The binder covers a patch of a bacterial DUF952 domain-containing protein where a short helix, with small nonpolar side chains and an aspartate, lies near a histidine and a loop that begins with a phenylalanine. An arginine on another loop sits at the edge of the patch. The starting design is a 74-residue minibinder that lays two helices over this surface.

Target sequence: MLIYKIFRDDEWRAFEAAGETDGAPVDLADGYIHFSTAAQATETAAKHFAGAEGLWLLAFEADQMGDALKWEPSRGGALFPHLYRRLTLSEMLWAKPLPLVEGTHRFPQEMV

Starting design: NKIRIARLKRRLDIIKDRAEELVFRYYKAMFNPEDEKNKREIEYALSELRKLRKQERVAKRALAEAEEAYRKSQ

Backbone model:
């Protein structure tokens, strides 16, 4: 099952350069890296990134992340994937720009 | 007992609500992170989130222990 991370450009570039990341500052504060399913990614963009430019969408295979990936309920009861370890670039399937088009982020067709 | 279990569940709900509010404030401030007011808001939100998540971990462990003790007493 594919899961996704939305990074700002500086967060993506740091991840790409280091080959690993502890996540965005909010992930560090929470103590785990937040991911989204395909449906959750569009909601996240609308809720937390509305109008933002310079975004990147990163794709990963949840089944290959091991026991550190936990599916935990958020407010409202839906399960979200949380990674309780550092993320490595070697785990990434692809990274693509997430552009703002006519006020809405255009997600790539590869997001399933 | 059941009273302690109910109290811990309510505390976890309160923590989740406050954490979601702080996450929203963080992302809002991140639209203009160079603004001094927003820099302070980002620092505040991240600091409070770290505290809440520590409290959440403690409360989750206490809830798990309380639920196990209750089941064993049945």
């Amino acid at each position: 099952m594919l899961i996704y991370k939305i990074f700002r450009d500086d967060e993506w570039r740091a991840f790409e350069a280091a080959g690993e990341t502890d996540g965005a500052p909010v992930d560090l504060a929470d103590g785990y890296i937040h991911f989204s399913t395909a449906a959750q990614a569009t909601e996240t963009a609308a809720k937390h990134f509305a109008g933002a430019e310079g975004l990147w969408l990163l794709a990963f295979e949840a089944d290959q992340m091991g026991d550190a990936l936990k599916w935990e309920p958020s407010r409202g009861g839906a399960l979200f994937p949380h990674l309780y370890r550092r993320l490595t670039l070697s785990e990434m399937l692809w990274a693509k720009p997430l552009p703002l088009v006519e006020g809405t982020h255009r997600f790539p067709q590869e997001m399933v | 007992n059941k009273i302690r279990i109910a109290r811990l569940k309510r505390r976890l709900d309160i923590i989740k609500d406050r954490a979601e509010e702080l996450v929203f404030r963080y992302y809002k401030a991140m639209f203009n992170p160079e603004d001094e007011k927003n820099k302070r808001e980002i620092e505040y939100a991240l600091s409070e989130l770290r505290k809440l998540r520590k409290q959440e971990r403690v409360a989750k462990r206490a809830l798990a222990e309380a639920e196990e003790a209750y089941r064993k007493s049945q």

Every structure and outcome here is a computed prediction, and none has been checked by experiment.

The first mutant is L46A, in the binder's second helix, where the leucine rests against P25, V26 and A29 of the target's short helix. It is far less likely to bind, by the model, than the starting design, and it cannot be placed reliably on the target. Alanine keeps only a methyl group, so it probably cannot reach across this nonpolar surface as leucine does.

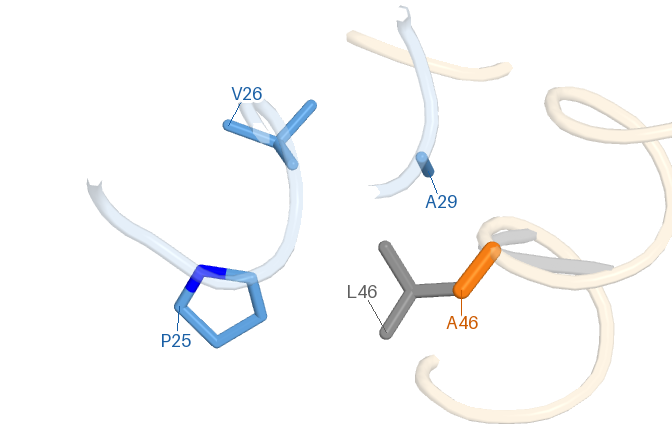
L46A laid onto the earlier design's pose beside target P25, V26 and A29, with the old side chain in gray, the new one in orange and the target's residues in blue. Dashes in these pictures mark polar contacts in a single prediction; the text counts only contacts that most of the models share.

Next, F31W and R53H come together. The binder's F31, in the first helix, lies along the target loop from F49 to A52, while R53, in the second, forms a salt bridge with target D30. The pair is computed to be unfavorable. The binder shifts its pose, W31 has no lasting contact, and H53 meets target L28 and G31 instead of D30. A bulkier ring may fit the loop poorly, and the shorter, mostly neutral histidine is a poor stand-in for arginine, but the two effects cannot be separated.

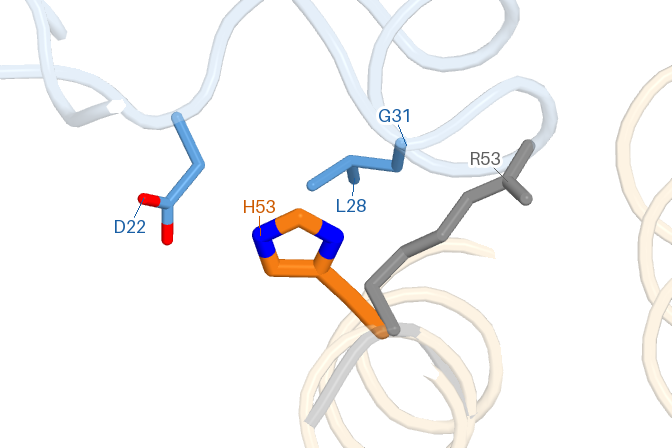
R53H near target D22, L28 and G31, with the old binder laid onto the new pose.

R50L replaces a second-helix arginine that leans on target A29. This mutant is predicted to bind more weakly. L50 only grazes A29, and the binder's Y26 loses target P25, although R53 picks up target Y32. Arginine's long, flexible stem may cover the alanine better than a branched leucine can, so a more hydrophobic residue is no guarantee of better packing.

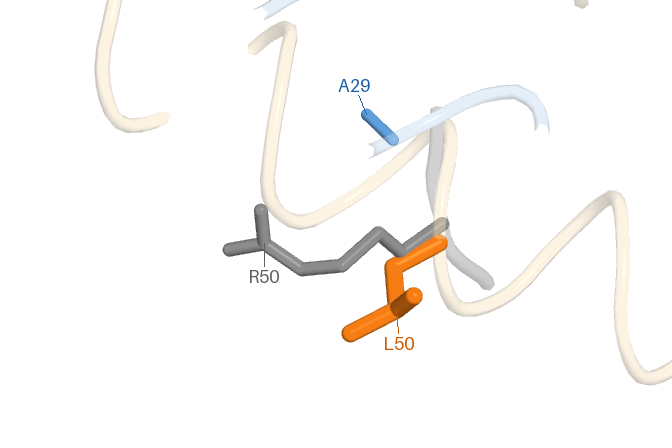
R50L beside target A29.

R53Y changes the binder's salt-bridge partner for target D30, this time alone. The result is a much poorer predicted binder, for which the model finds no convincing placement. Tyrosine brings a rigid ring and no positive charge. Together with the histidine mutant, this suggests that the site suits a long, flexible cation.

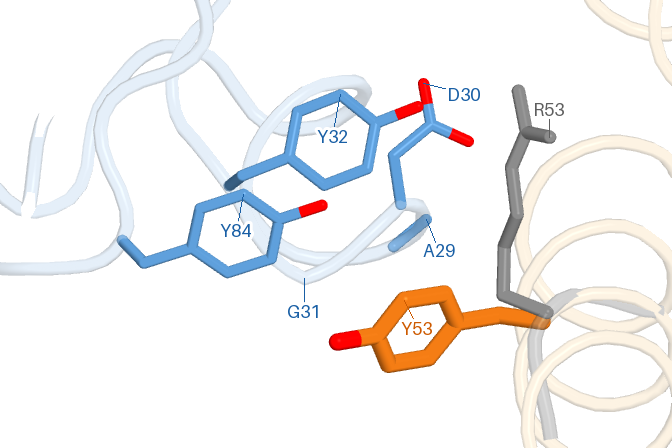
R53Y laid onto the earlier design's pose, with target A29, D30, G31, Y32 and Y84.

With L46T, the leucine covering target P25, V26 and A29 becomes a threonine. By the model, the mutant is less likely to bind. T46 reaches only A29, and the binder's R50 loses its own contact with that residue. Both replacements at position 46 are shorter than leucine, which points to a need for nonpolar reach.

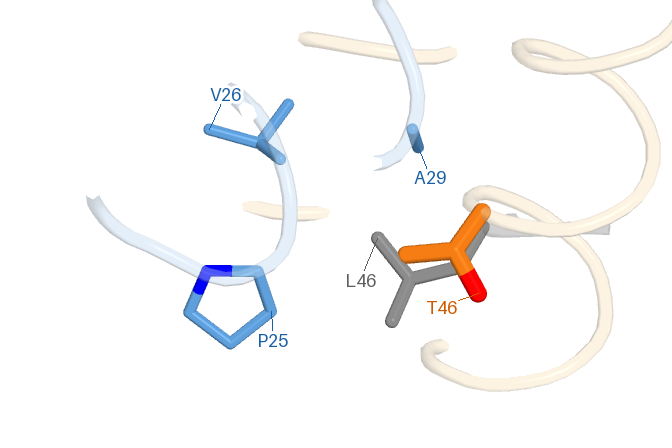
L46T with target P25, V26 and A29.

In the first helix, D17S alters an aspartate that lies against target R75 and forms a salt bridge with it. Predicted binding is essentially unchanged. Serine stays against R75 and makes a hydrogen bond to it, which apparently serves about as well as the charge pair. The starting design is still the best design so far.

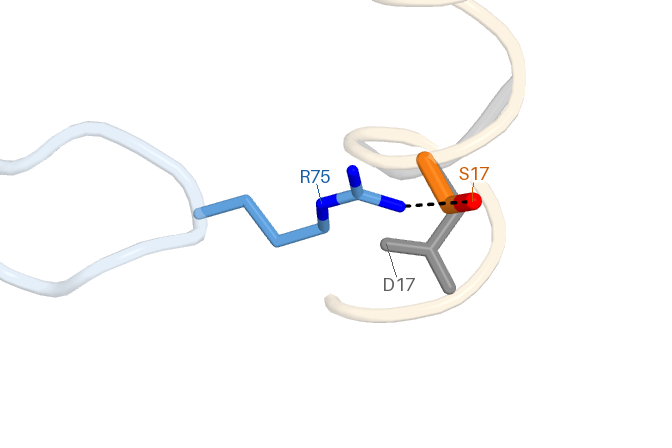
D17S beside target R75.

One residue earlier, K16L swaps out a lysine that just brushes target P73. This mutant is predicted to bind more tightly and becomes the best design so far. L16 settles against target R75, and the binder's D13 gains a salt bridge to the same arginine, while E20 loosens from R75 and Y27 from target V26. Leucine probably offers a nonpolar surface to the arginine's stem while removing a like charge from its neighborhood.

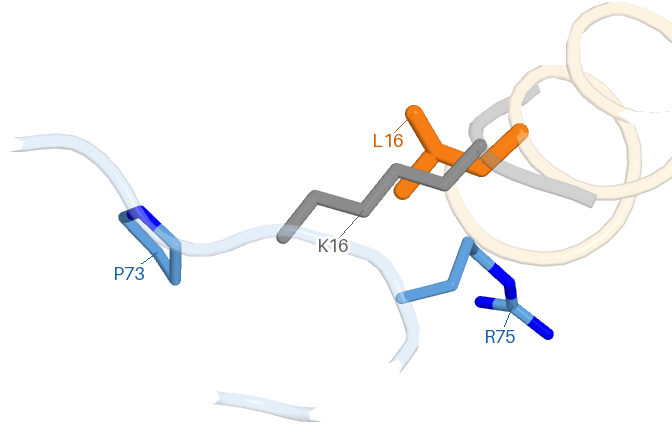
K16L with target P73 and R75.

On that background, E20D and L49I are made together. The binder's E20 has only glancing contact with target K47 and R75, as does L49, in the second helix, with target V26, A29 and D30. The combination is computed to be favorable, and both changes join K16L in the best design so far. D20 forms a salt bridge with R75, and I49 sits snugly against A29 and D30. The shorter acid may place its charge better, and isoleucine's branching may suit the target helix, but this mutant cannot say which matters.

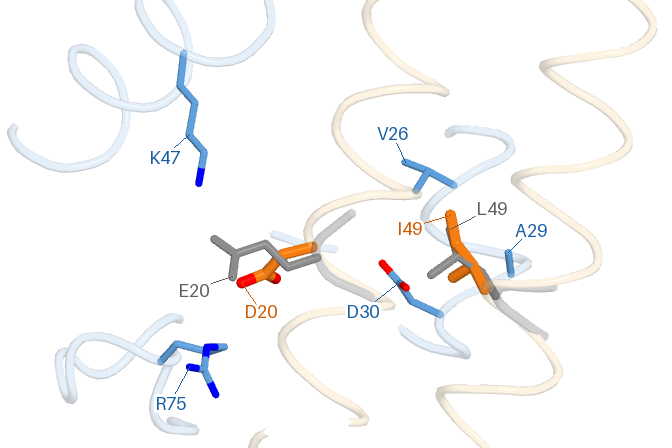
L49I and E20D with target V26, A29, D30, K47 and R75.

Y27A and F31K remove two aromatic rings from the first helix. The binder's Y27 contacts target H48 and F49, and F31 follows the target loop from F49 to A52. The double mutant is a poorer predicted binder than the best design so far. A27 keeps only H48, K31 keeps only A50, and the binder's Y26 loses target P25. Broad rings likely cover this region better than a methyl group and a charged chain do, though the loss cannot be assigned to either change alone.

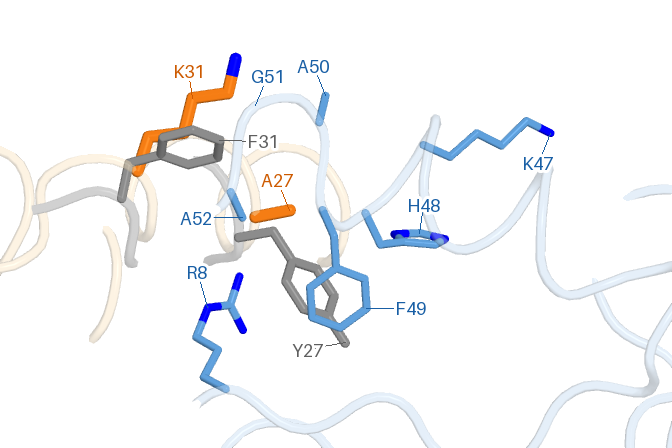
F31K and Y27A with target R8, K47, H48, F49, A50, G51 and A52.

K37A shortens a second-helix lysine that has no consistent contact with the target. The model rates it about as likely to bind as the best design so far. The alanine does not engage the target either, as fits a position outside the interface, and the change is not kept.

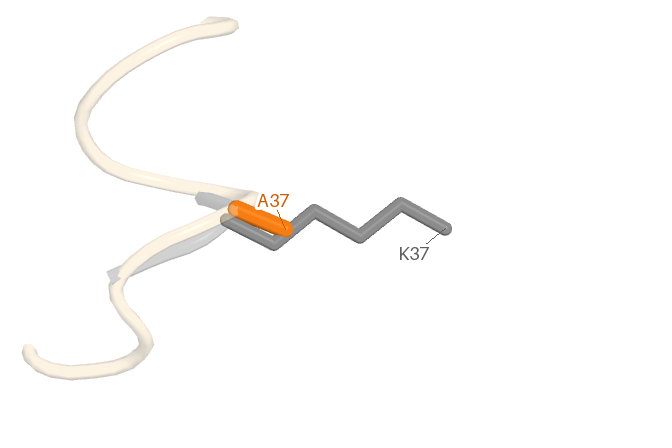
K37A, with no target residue close enough to be drawn.

V23H changes a first-helix valine that, in the best design so far, only skims target V26 and H48. This mutant is more likely to bind, by the model, and the change is carried forward. H23 lies against target V26 and D30 and forms a hydrogen bond with D30, while the binder's R53 gains a hydrogen bond to target Y32. Histidine seems to suit a spot where nonpolar and acidic residues meet, since its ring offers both a flat face and a hydrogen-bond donor.

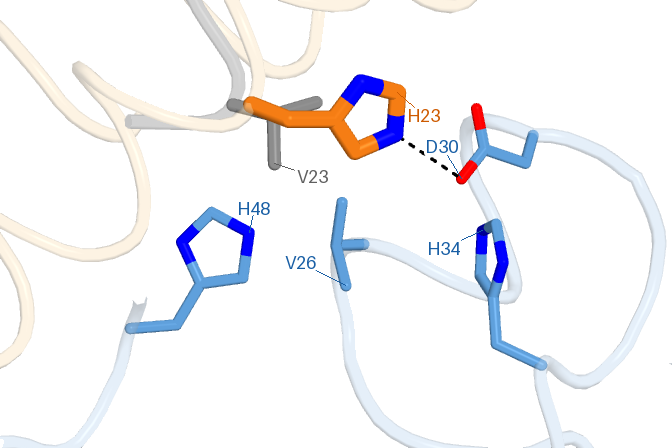
V23H with target V26, D30, H34 and H48.

I49W puts a tryptophan in place of the binder isoleucine that sits on target A29 and D30. The change is computed to be strongly unfavorable, and the model no longer settles on a trustworthy arrangement of the two proteins. The likely cause is crowding, with too little room for so large a ring against the target helix.

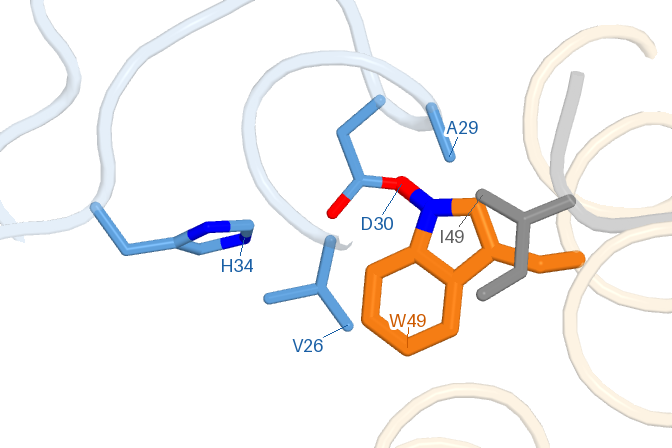
I49W with target V26, A29, D30 and H34.

Farther along the second helix, E56R reverses the charge of a glutamate that has no regular partner on the target. Predicted binding stays about level, and the change is not kept. R56 lightly touches target Y32, but the binder's R53 loses its salt bridge with target D30 and its hydrogen bond to Y32. The contacts do not explain why those losses cost so little, and they caution against crediting R53's role to its salt bridge alone.

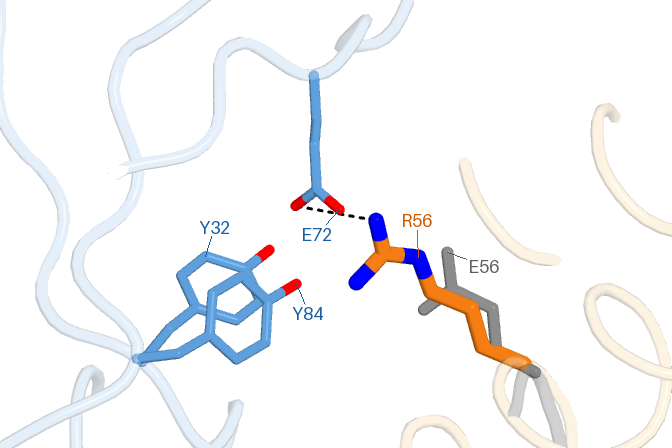
E56R with target Y32, E72 and Y84.

V58A trims another second-helix residue that stays clear of the target. The mutant is neither a better nor a poorer predicted binder. A58 is also out of contact, so the interface probably has little stake in this position, and valine stays.

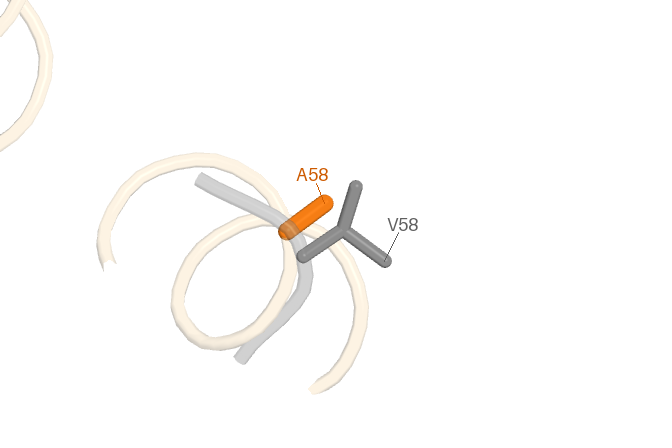
V58A, with no target residue near enough to be drawn.

I49A exchanges the binder isoleucine on target A29 and D30 for a small side chain. The computed effect is neutral, and isoleucine is retained. A49 makes only faint contact with those two residues, so close packing here appears to add little, even though excess bulk is costly. This also hints that E20D may have supplied the earlier paired gain, although it is never tested alone.

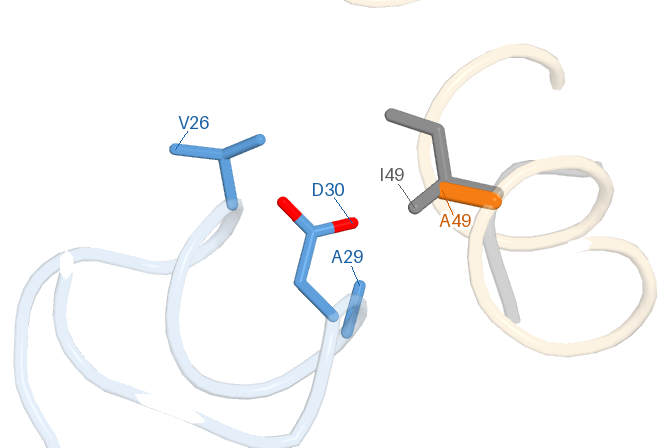
I49A with target V26, A29 and D30.

F24L replaces a first-helix phenylalanine that by now only brushes target H48. The mutant is predicted to bind about as tightly as the best design so far, and it is not adopted. L24 rests against target K47 instead, which suggests that either hydrophobic side chain will do here.

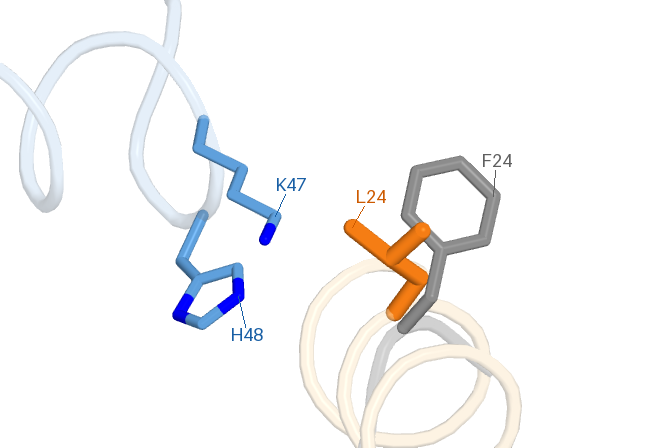
F24L with target K47 and H48.

The best design overall is therefore the V23H mutant, which carries K16L, E20D, V23H and L49I. It is a far better predicted binder than the starting design, and the model is confident of its interface.

Final design: NKIRIARLKRRLDIILDRADELHFRYYKAMFNPEDEKNKREIEYALSEIRKLRKQERVAKRALAEAEEAYRKSQ

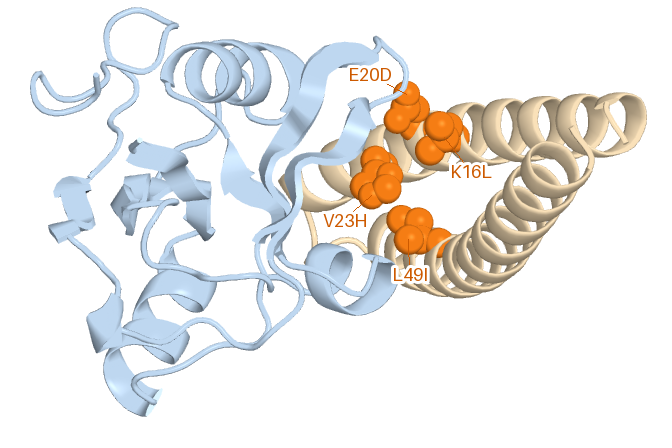
The whole final complex, with the target in pale blue, the binder in pale orange and the side chains that differ from the start as orange spheres.

The predictions favor a binder anchored on the target's short helix. Binder position 46 needs a nonpolar side chain with leucine's reach to cover target P25, V26 and A29, and position 50 does better with arginine than with leucine. Around target D30, the model prefers a histidine at binder position 23, which both packs and hydrogen bonds, and an arginine at 53. Aromatic residues at binder positions 27 and 31 cover the target from H48 to A52, though the evidence for them comes only from paired changes. Near target R75, the favored arrangement is leucine rather than lysine at binder position 16, with acidic or hydrogen-bonding residues nearby at 17 and 20. The L16 contact and the D20 salt bridge do not persist clearly in the final model, so those details are less certain.

The changes to avoid, by these predictions, are shortening binder L46, putting a ring at 53, crowding 49 with tryptophan, and stripping the aromatics from 27 and 31 together. Binder positions 24, 37, 56 and 58 tolerate the replacements tried, as does 49 when the new side chain is small.